Researcher: The target is a methylated-DNA--[protein]-cysteine S-methyltransferase from Paraburkholderia, and the binder is a 67-residue minibinder.

Target sequence: MVPGYAFPTPLGTVNLRIEDDYVTALELANDSVGGFRNPPSQQRSPRLCELVAGELQEYLEARRRSFTFPFYLRGTPFQRQVWNLVYAIPYGCCVPYQSIAVKLGVGRAGAEDVRVAIVKNPIAIVIPCHRVRLPAGTVPNENFNARMALRTLERADCE

Starting binder sequence: MLSPEEKKEREAEFWRLMKKATSTYRQFMEALREYAKGDSADEEELEEKLDEFAESRDKLLDFLKEN

The two are predicted to dock like this:
Amino acid sequence: MVPGYAFPTPLGTVNLRIEDDYVTALELANDSVGGFRNPPSQQRSPRLCELVAGELQEYLEARRRSFTFPFYLRGTPFQRQVWNLVYAIPYGCCVPYQSIAVKLGVGRAGAEDVRVAIVKNPIAIVIPCHRVRLPAGTVPNENFNARMALRTLERADCE
Amino acid sequence: MLSPEEKKEREAEFWRLMKKATSTYRQFMEALREYAKGDSADEEELEEKLDEFAESRDKLLDFLKEN
Repeated sequence: MVPGYAFPTPLGTVNLRIEDDYVTALELANDSVGGFRNPPSQQRSPRLCELVAGELQEYLEARRRSFTFPFYLRGTPFQRQVWNLVYAIPYGCCVPYQSIAVKLGVGRAGAEDVRVAIVKNPIAIVIPCHRVRLPAGTVPNENFNARMALRTLERADCE
Repeated sequence: MLSPEEKKEREAEFWRLMKKATSTYRQFMEALREYAKGDSADEEELEEKLDEFAESRDKLLDFLKEN
């Protein structure tokens, strides 16, 4: 069984998956009150949980631009290539998903696979898919709102 | 279509709401940590901090839905 941890943030509830002391998933969910009473001291890997929560707090207060906690990307080789390119997008920048496809040297059909991979990002915020422009309607409204909030926080110009 | 002045106004309101929400979040997380220690557990204070955080979070989320 993979240990889980949930904690609230101003932009939604974060759900973490931790395996072998690495973050393997970070999901921002709409459940506004779930997990508020489950402190890190009551979790498996409490130091990692505290580190993640603390770094996210600093990021949301605009006092941190990158993260130090260990994470591991699980996915196909293609997905990991996409996520690594997204990871390299600097704080405060925004690029169209087609620019990722160009860097990978794929055609129109490959660009669609890039778009799908970006939507399937397992570790939100750390892999900064909010810095990638996607077609309208690609994500649910609540996820769209969180992406816009993160871009505003970073003062990214996503024109 | 928003003018440059309207965009600045919207961004300023976002920052005000975001700063409030992160401030109440910080206070709630501090209260939760102290409660978990059990030294002077104050369940009433914890509930108060949770309510303040939830209110400020809801205002931020409502703003984002409308903008």

Where does the binder sit?

Modeller: Its two helices cover target residues P8 to G12 and the neighbouring Q57 to A62, with F36 on one flank and N145 to R155 on the other. All structures and binding effects here come from computational prediction, not laboratory measurement.

Researcher: Call the best design so far the baseline. What would you expect from R26H/L32V? Binder R26 touches target Q57 and forms a salt bridge with target E61, while binder L32 has no regular partner.

Modeller: Expect weaker binding, likely. The design cannot be placed reliably on the target, so its contacts are unknown. Histidine, shorter and mostly neutral, may give up the salt bridge, though L32V could contribute.

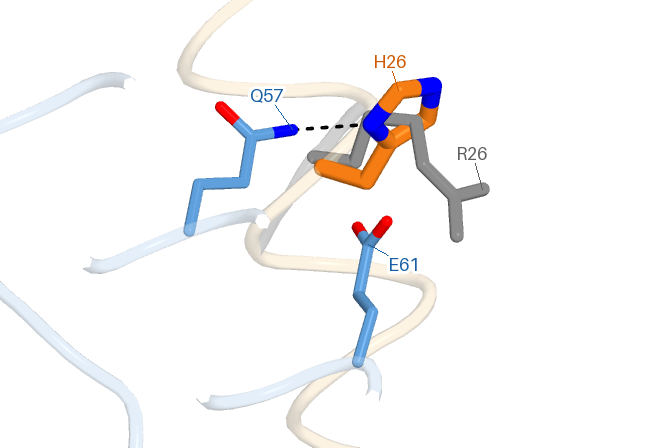
R26H beside target Q57 and E61, with the old side chain gray, the new one orange and target residues blue. Here and below, any dashes link polar atoms that lie close in one sampled model; the text follows the consensus of the predictions, so the two can differ.

Researcher: What consequence does F14Y/L64R have? Binder F14 rests against target A149 and T152, and binder L64 against target N145 and A149.

Modeller: Predicted binding becomes weaker, with no dependable arrangement of the complex. Both mutations bring polar groups toward target A149, which may prefer nonpolar neighbours.

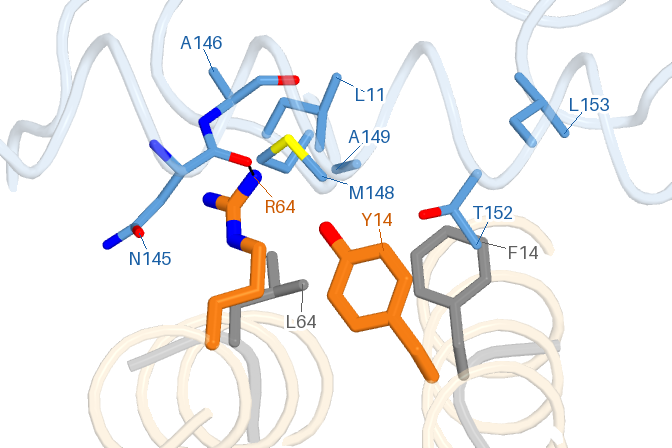
F14Y/L64R near target N145, A149 and T152.

Researcher: What does E11W/W15K do to the strength of the complex? Binder E11 grazes target T152 and R155, and binder W15 lies against target A62, L153 and R155.

Modeller: It weakens the modelled complex and leaves its geometry uncertain. Lysine replaces a broad ring with positive charge near target R155, which a tryptophan one turn away apparently cannot offset.

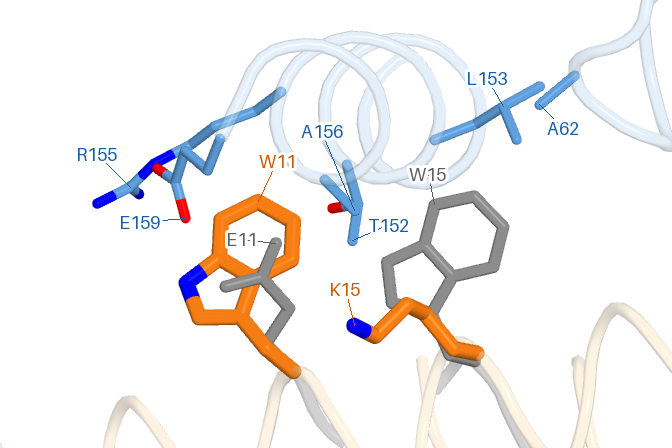
E11W/W15K near target A62, T152, L153 and R155.

Researcher: Tell me plainly whether A36F/L64S helps or harms. Binder A36 has no lasting contact, while binder L64 meets target N145 and A149.

Modeller: It harms predicted binding, and no trustworthy placement emerges. Serine may be too small and polar to replace leucine, but this design doesn't separate the mutations.

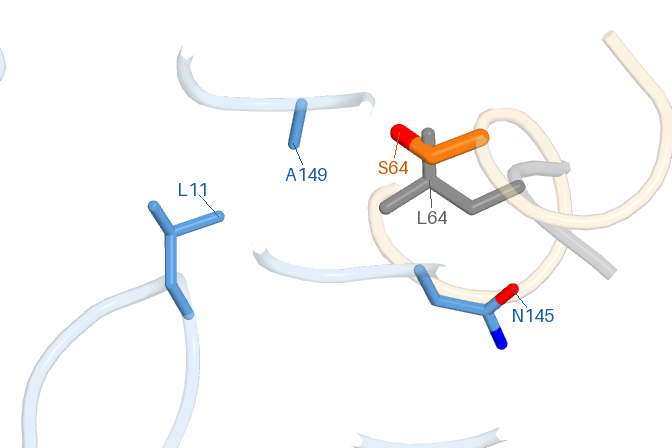
L64S near target L11, N145 and A149.

Researcher: What would you expect from E47A/L60Q? Binder E47 has no consistent partner, and binder L60 touches target P10.

Modeller: Expect weaker binding, probably. The docking is unresolved, but a polar amide plausibly suits the proline ring less well than leucine does.

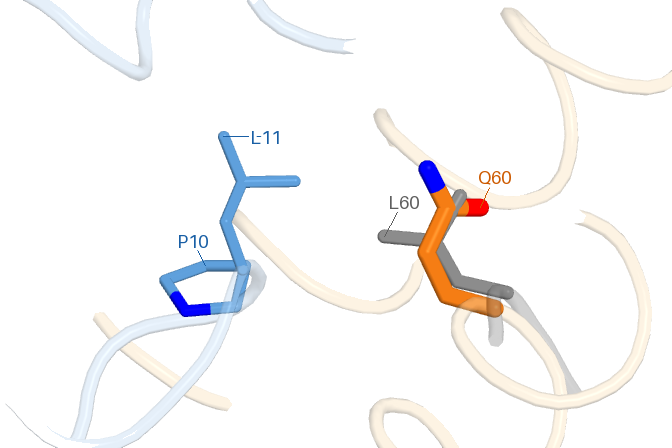
Binder L60Q near target P10 and L11.

Researcher: What follows from A21I/T22K? Both original residues touch target P10, and binder T22 also meets target L60 and E61.

Modeller: Computed binding becomes weaker. There is no reliable structure to inspect, though larger side chains could crowd the close approach to target P10.

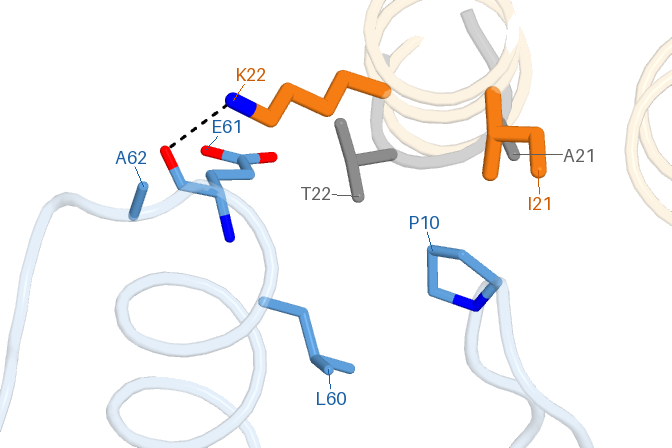
A21I/T22K near target P10, L60 and E61.

Researcher: What does R26Y/F28L do to the complex? Binder R26 engages target Q57 and E61, and binder F28 leans on target F36.

Modeller: It is predicted to weaken it, with the binder's position unsettled. Losing the salt bridge, the pairing of aromatic rings, or both could be responsible.

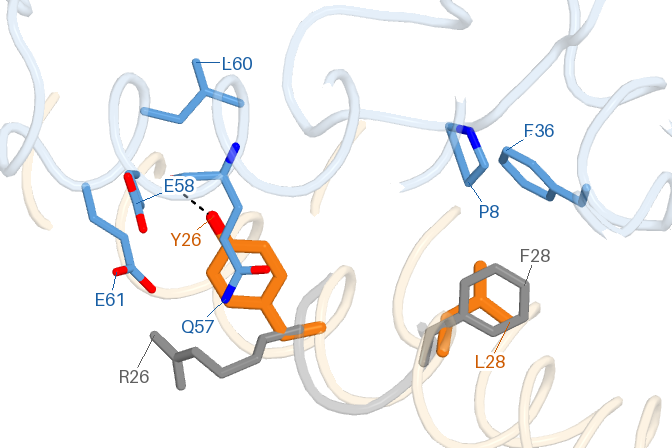
R26Y/F28L near target F36, Q57 and E61.

Researcher: Does A21K alone help or harm? Binder A21 sits against target P10.

Modeller: It harms, according to the prediction, which gives no convincing placement. Both designs that enlarge this alanine fare worse, suggesting there is little room here.

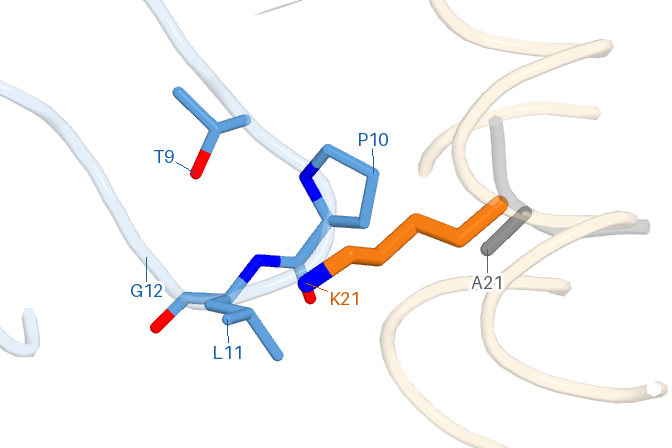
A21K laid onto the earlier design's pose, near target T9, P10, L11 and G12.

Researcher: What would you expect from A36F/R57T? Binder A36 makes no regular contact, and binder R57 lies along target P10.

Modeller: Expect roughly unchanged binding, so the starting design remains the baseline. The new phenylalanine skims target P40 and S41, and the threonine brushes target T9, P10, G12 and V33. Binder F53 and A54 gain contact with target V33, perhaps offsetting the lost arginine packing.

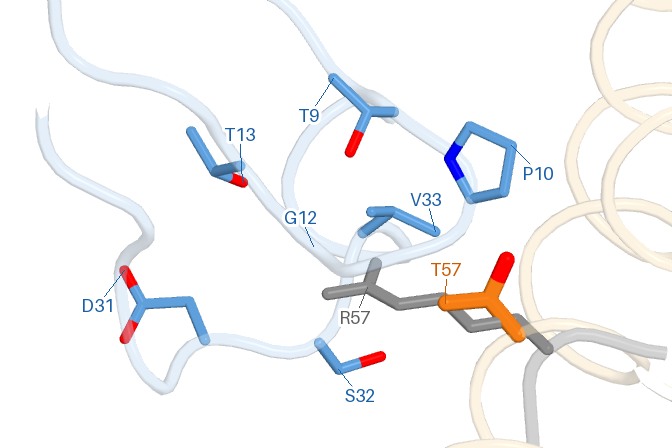
R57T near target T9, P10, G12 and V33.

Researcher: What consequence does L50F have? Binder L50 contacts target F36.

Modeller: Predicted binding becomes much stronger, and this design is the new baseline. Binder F50 keeps that partner, and binder L46 now reaches it too. The larger aromatic side chain probably fits better against the target's ring, and the gain comes despite binder R26 approaching the similarly charged target R63.

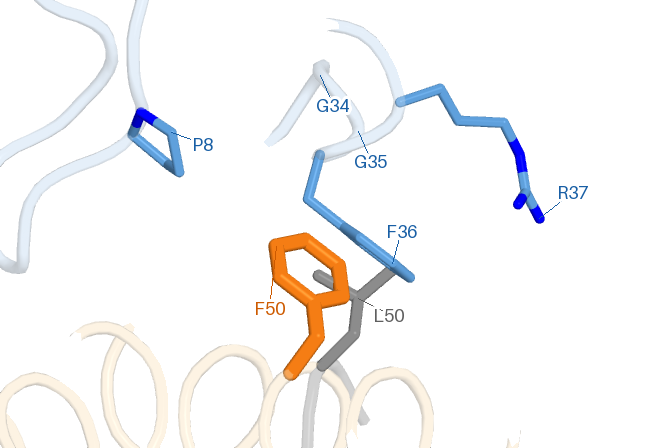
L50F near target P8, G35, F36 and R37.

Researcher: What does Y25A/E43R do to this complex? Binder Y25 hydrogen-bonds to the backbone of target P8 and covers target P8, T9, P10 and Q57. Binder E43 forms a salt bridge with target R37.

Modeller: It greatly weakens it in the prediction. Alanine retains only target T9, binder R43 finds no stable partner, and binder T22 and F53 lose target P10. Stripping a large side chain from the centre and breaking the charge pair could both matter.

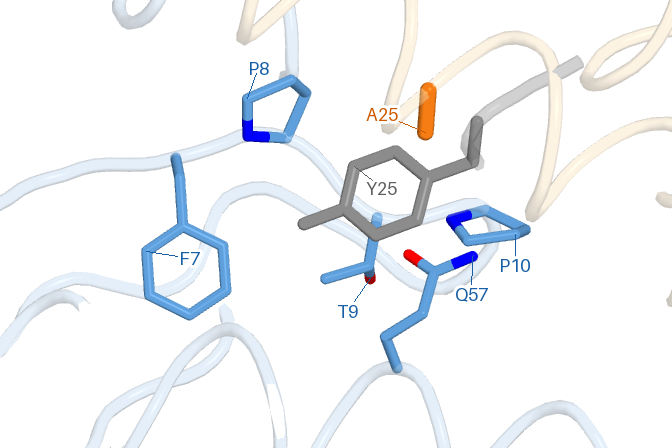
Y25A near target P8, T9, P10 and Q57.

Researcher: Does Y25L/Y35R help or harm? Binder Y25 has those same contacts, and binder Y35 has no persistent ones.

Modeller: It helps predicted binding, and both mutations join L50F in the baseline. Leucine touches target P8 and P10, while binder R35 has no steady partner. The backbone of binder T22 gains a hydrogen bond to target Q57. The tyrosine's hydrogen bond seems dispensable if enough nonpolar bulk remains, but neither mutation can take sole credit.

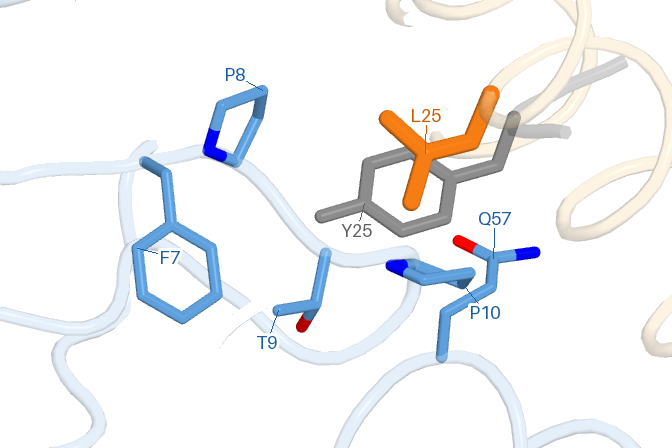
Y25L near target P8, T9, P10 and Q57.

Researcher: What would you expect from F14L/F50I? Binder F14 covers target A149 and T152, and in this baseline binder F50 lies against target G35.

Modeller: Expect much weaker binding. Leucine keeps only target T152, isoleucine meets target R37 instead, and binder M18 and F53 lose target L60 and T9, respectively. Smaller aliphatic side chains probably cannot cover what the flat rings do, though either change might dominate.

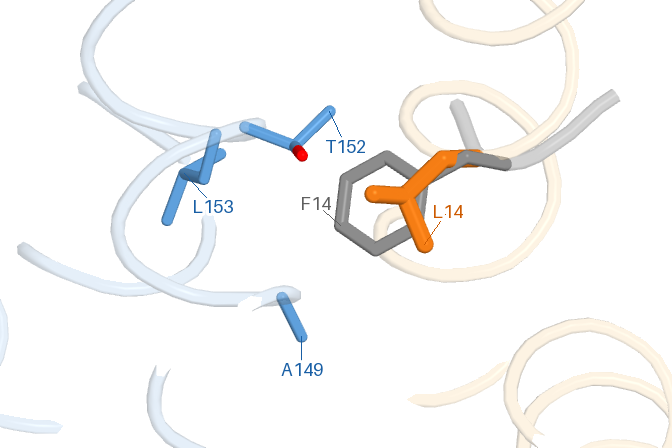
F14L near target A149, T152 and L153.

Researcher: What consequence does T22N/R57Q have? Binder T22 touches target L60 and E61, and its backbone hydrogen-bonds to target Q57. Binder R57 rests on target P10.

Modeller: Modelled binding becomes stronger, and both mutations carry forward. Binder N22 hydrogen-bonds to the backbone of target L60 and still touches target E61, while binder Q57 bonds to the backbone of target T9. Neutral amides seem well suited to these exposed backbone groups, although their separate contributions are unknown. Binder E47 also gains a salt bridge with target R37.

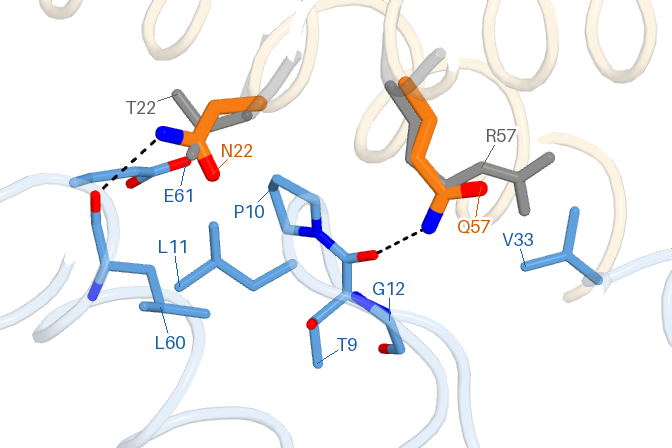
T22N/R57Q near target T9, P10, L60 and E61.

Researcher: What does L64P do to the strength of the complex? Binder L64 currently touches target A149.

Modeller: It sharply weakens the predicted complex. Proline makes no sustained contact with the target. It also lacks the backbone NH that a helix uses for hydrogen bonding, so it may distort the end of the second helix.

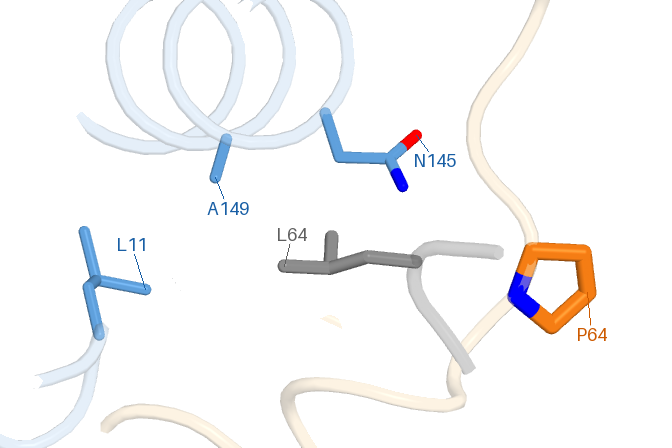
L64P near target L11, N145 and A149.

Researcher: Tell me plainly whether R35Y helps or harms. It restores the starting tyrosine where binder R35 only brushes target N38.

Modeller: It harms predicted binding greatly. Tyrosine has no regular partner, binder L32 loses target P39, and binder E47 loses its salt bridge with target R37, despite new hydrogen bonds to target S32 and V33. Arginine therefore matters in this baseline, though its own faint contact doesn't explain why.

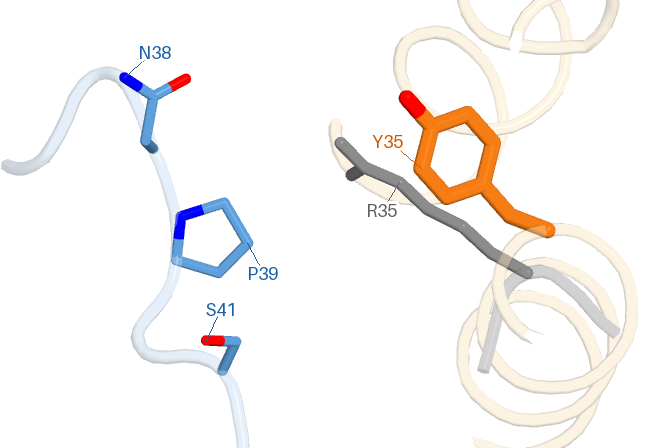
R35Y near target N38, P39 and S41.

Researcher: What would you expect from R35Y/D58K? Binder R35 again starts out grazing target N38, and binder D58 has no consistent contact.

Modeller: Expect weaker binding, likely. Neither new residue settles against the target, while binder Q57 gains a hydrogen bond to the backbone of target V33. The drop is smaller than with R35Y alone, for reasons the contacts leave unclear.

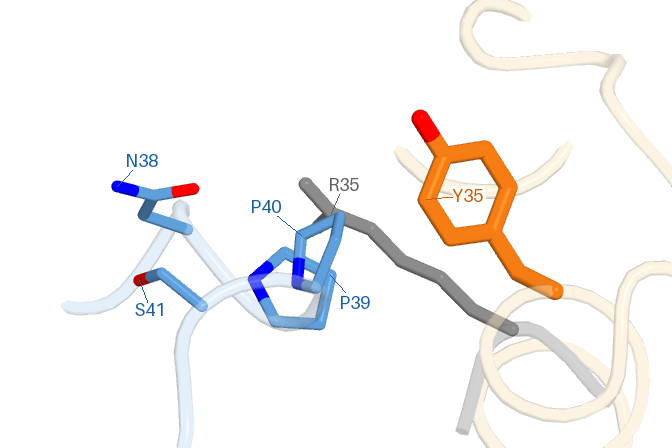
R35Y near target N38, P39, P40 and S41.

Researcher: What follows from F28I? Binder F28 sits against target F36.

Modeller: Computed binding becomes much weaker. Isoleucine fails to hold that contact, and binder M18, L32 and F53 lose target L11, P39 and P8, respectively. The ring's reach may help seat the whole binder, which also fits the earlier design containing F28L.

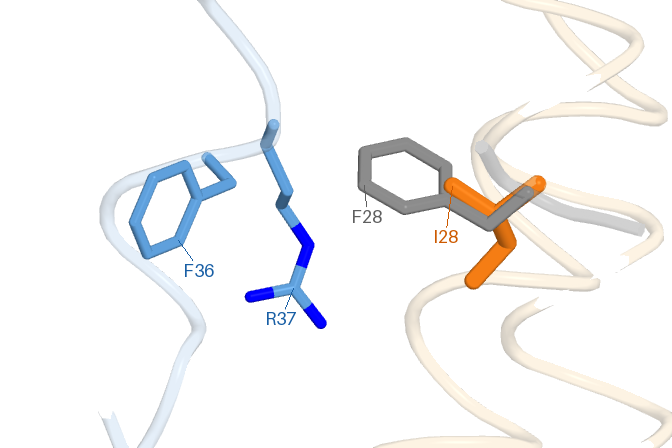
F28I near target F36 and R37.

Researcher: What does M18L/E47Q do to the complex? Binder M18 contacts target P10, L11 and L60, and binder E47 forms a salt bridge with target R37.

Modeller: Nothing notable in the prediction, so the baseline stays. Leucine keeps only target P10, and glutamine hydrogen-bonds to the backbone of target R37. Binder F28 and L46 gain contact with target P39, which may balance the losses.

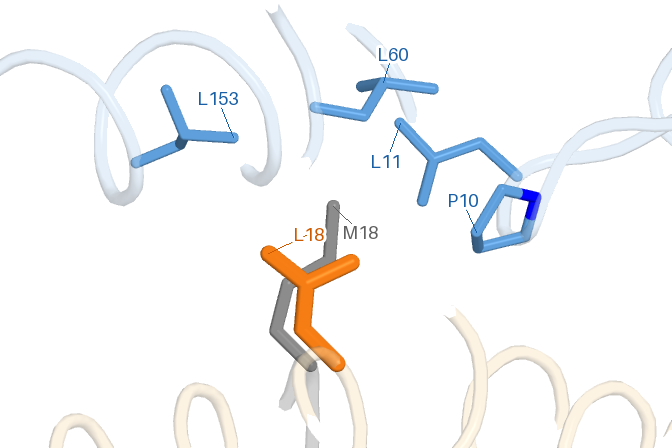
M18L near target P10, L11, L60 and L153.

Researcher: Which design is best overall?

Modeller: The one carrying T22N/Y25L/Y35R/L50F/R57Q. It is predicted to bind far better than the start, with a confidently modelled interface.

Its sequence: MLSPEEKKEREAEFWRLMKKANSTLRQFMEALRERAKGDSADEEELEEKFDEFAESQDKLLDFLKEN

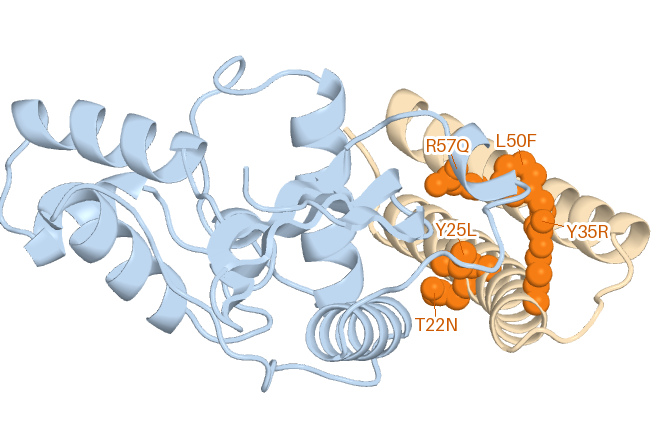
The whole final complex, with the target pale blue, the binder pale orange and side chains that differ from the start as orange spheres.

Researcher: What does this target want from a binder?

Modeller: The predictions favor aromatic rings at binder positions 28 and 50, against target F36, and single mutations support both. Around target P8 to L11 they favor a close nonpolar surface: a small A21, some bulk at 25, where leucine serves, and binder M18, F53 and L60 alongside. On the other flank they favor keeping binder F14, W15 and L64 over target A62, A149, T152 and L153, although the evidence for 14 and 15 comes from paired mutations.

Among polar residues, they favor binder N22 and Q57 together, bonding to the target backbone, and arginine over tyrosine at 35. Binder E47 and D51 pair with target R37, though a design without those salt bridges fares about the same.

They disfavor lysine at binder position 21, proline at 64 and isoleucine at 28. Less certainly, they argue against alanine at 25, polar replacements for the binder's leucines at 60 and 64, and giving up R26.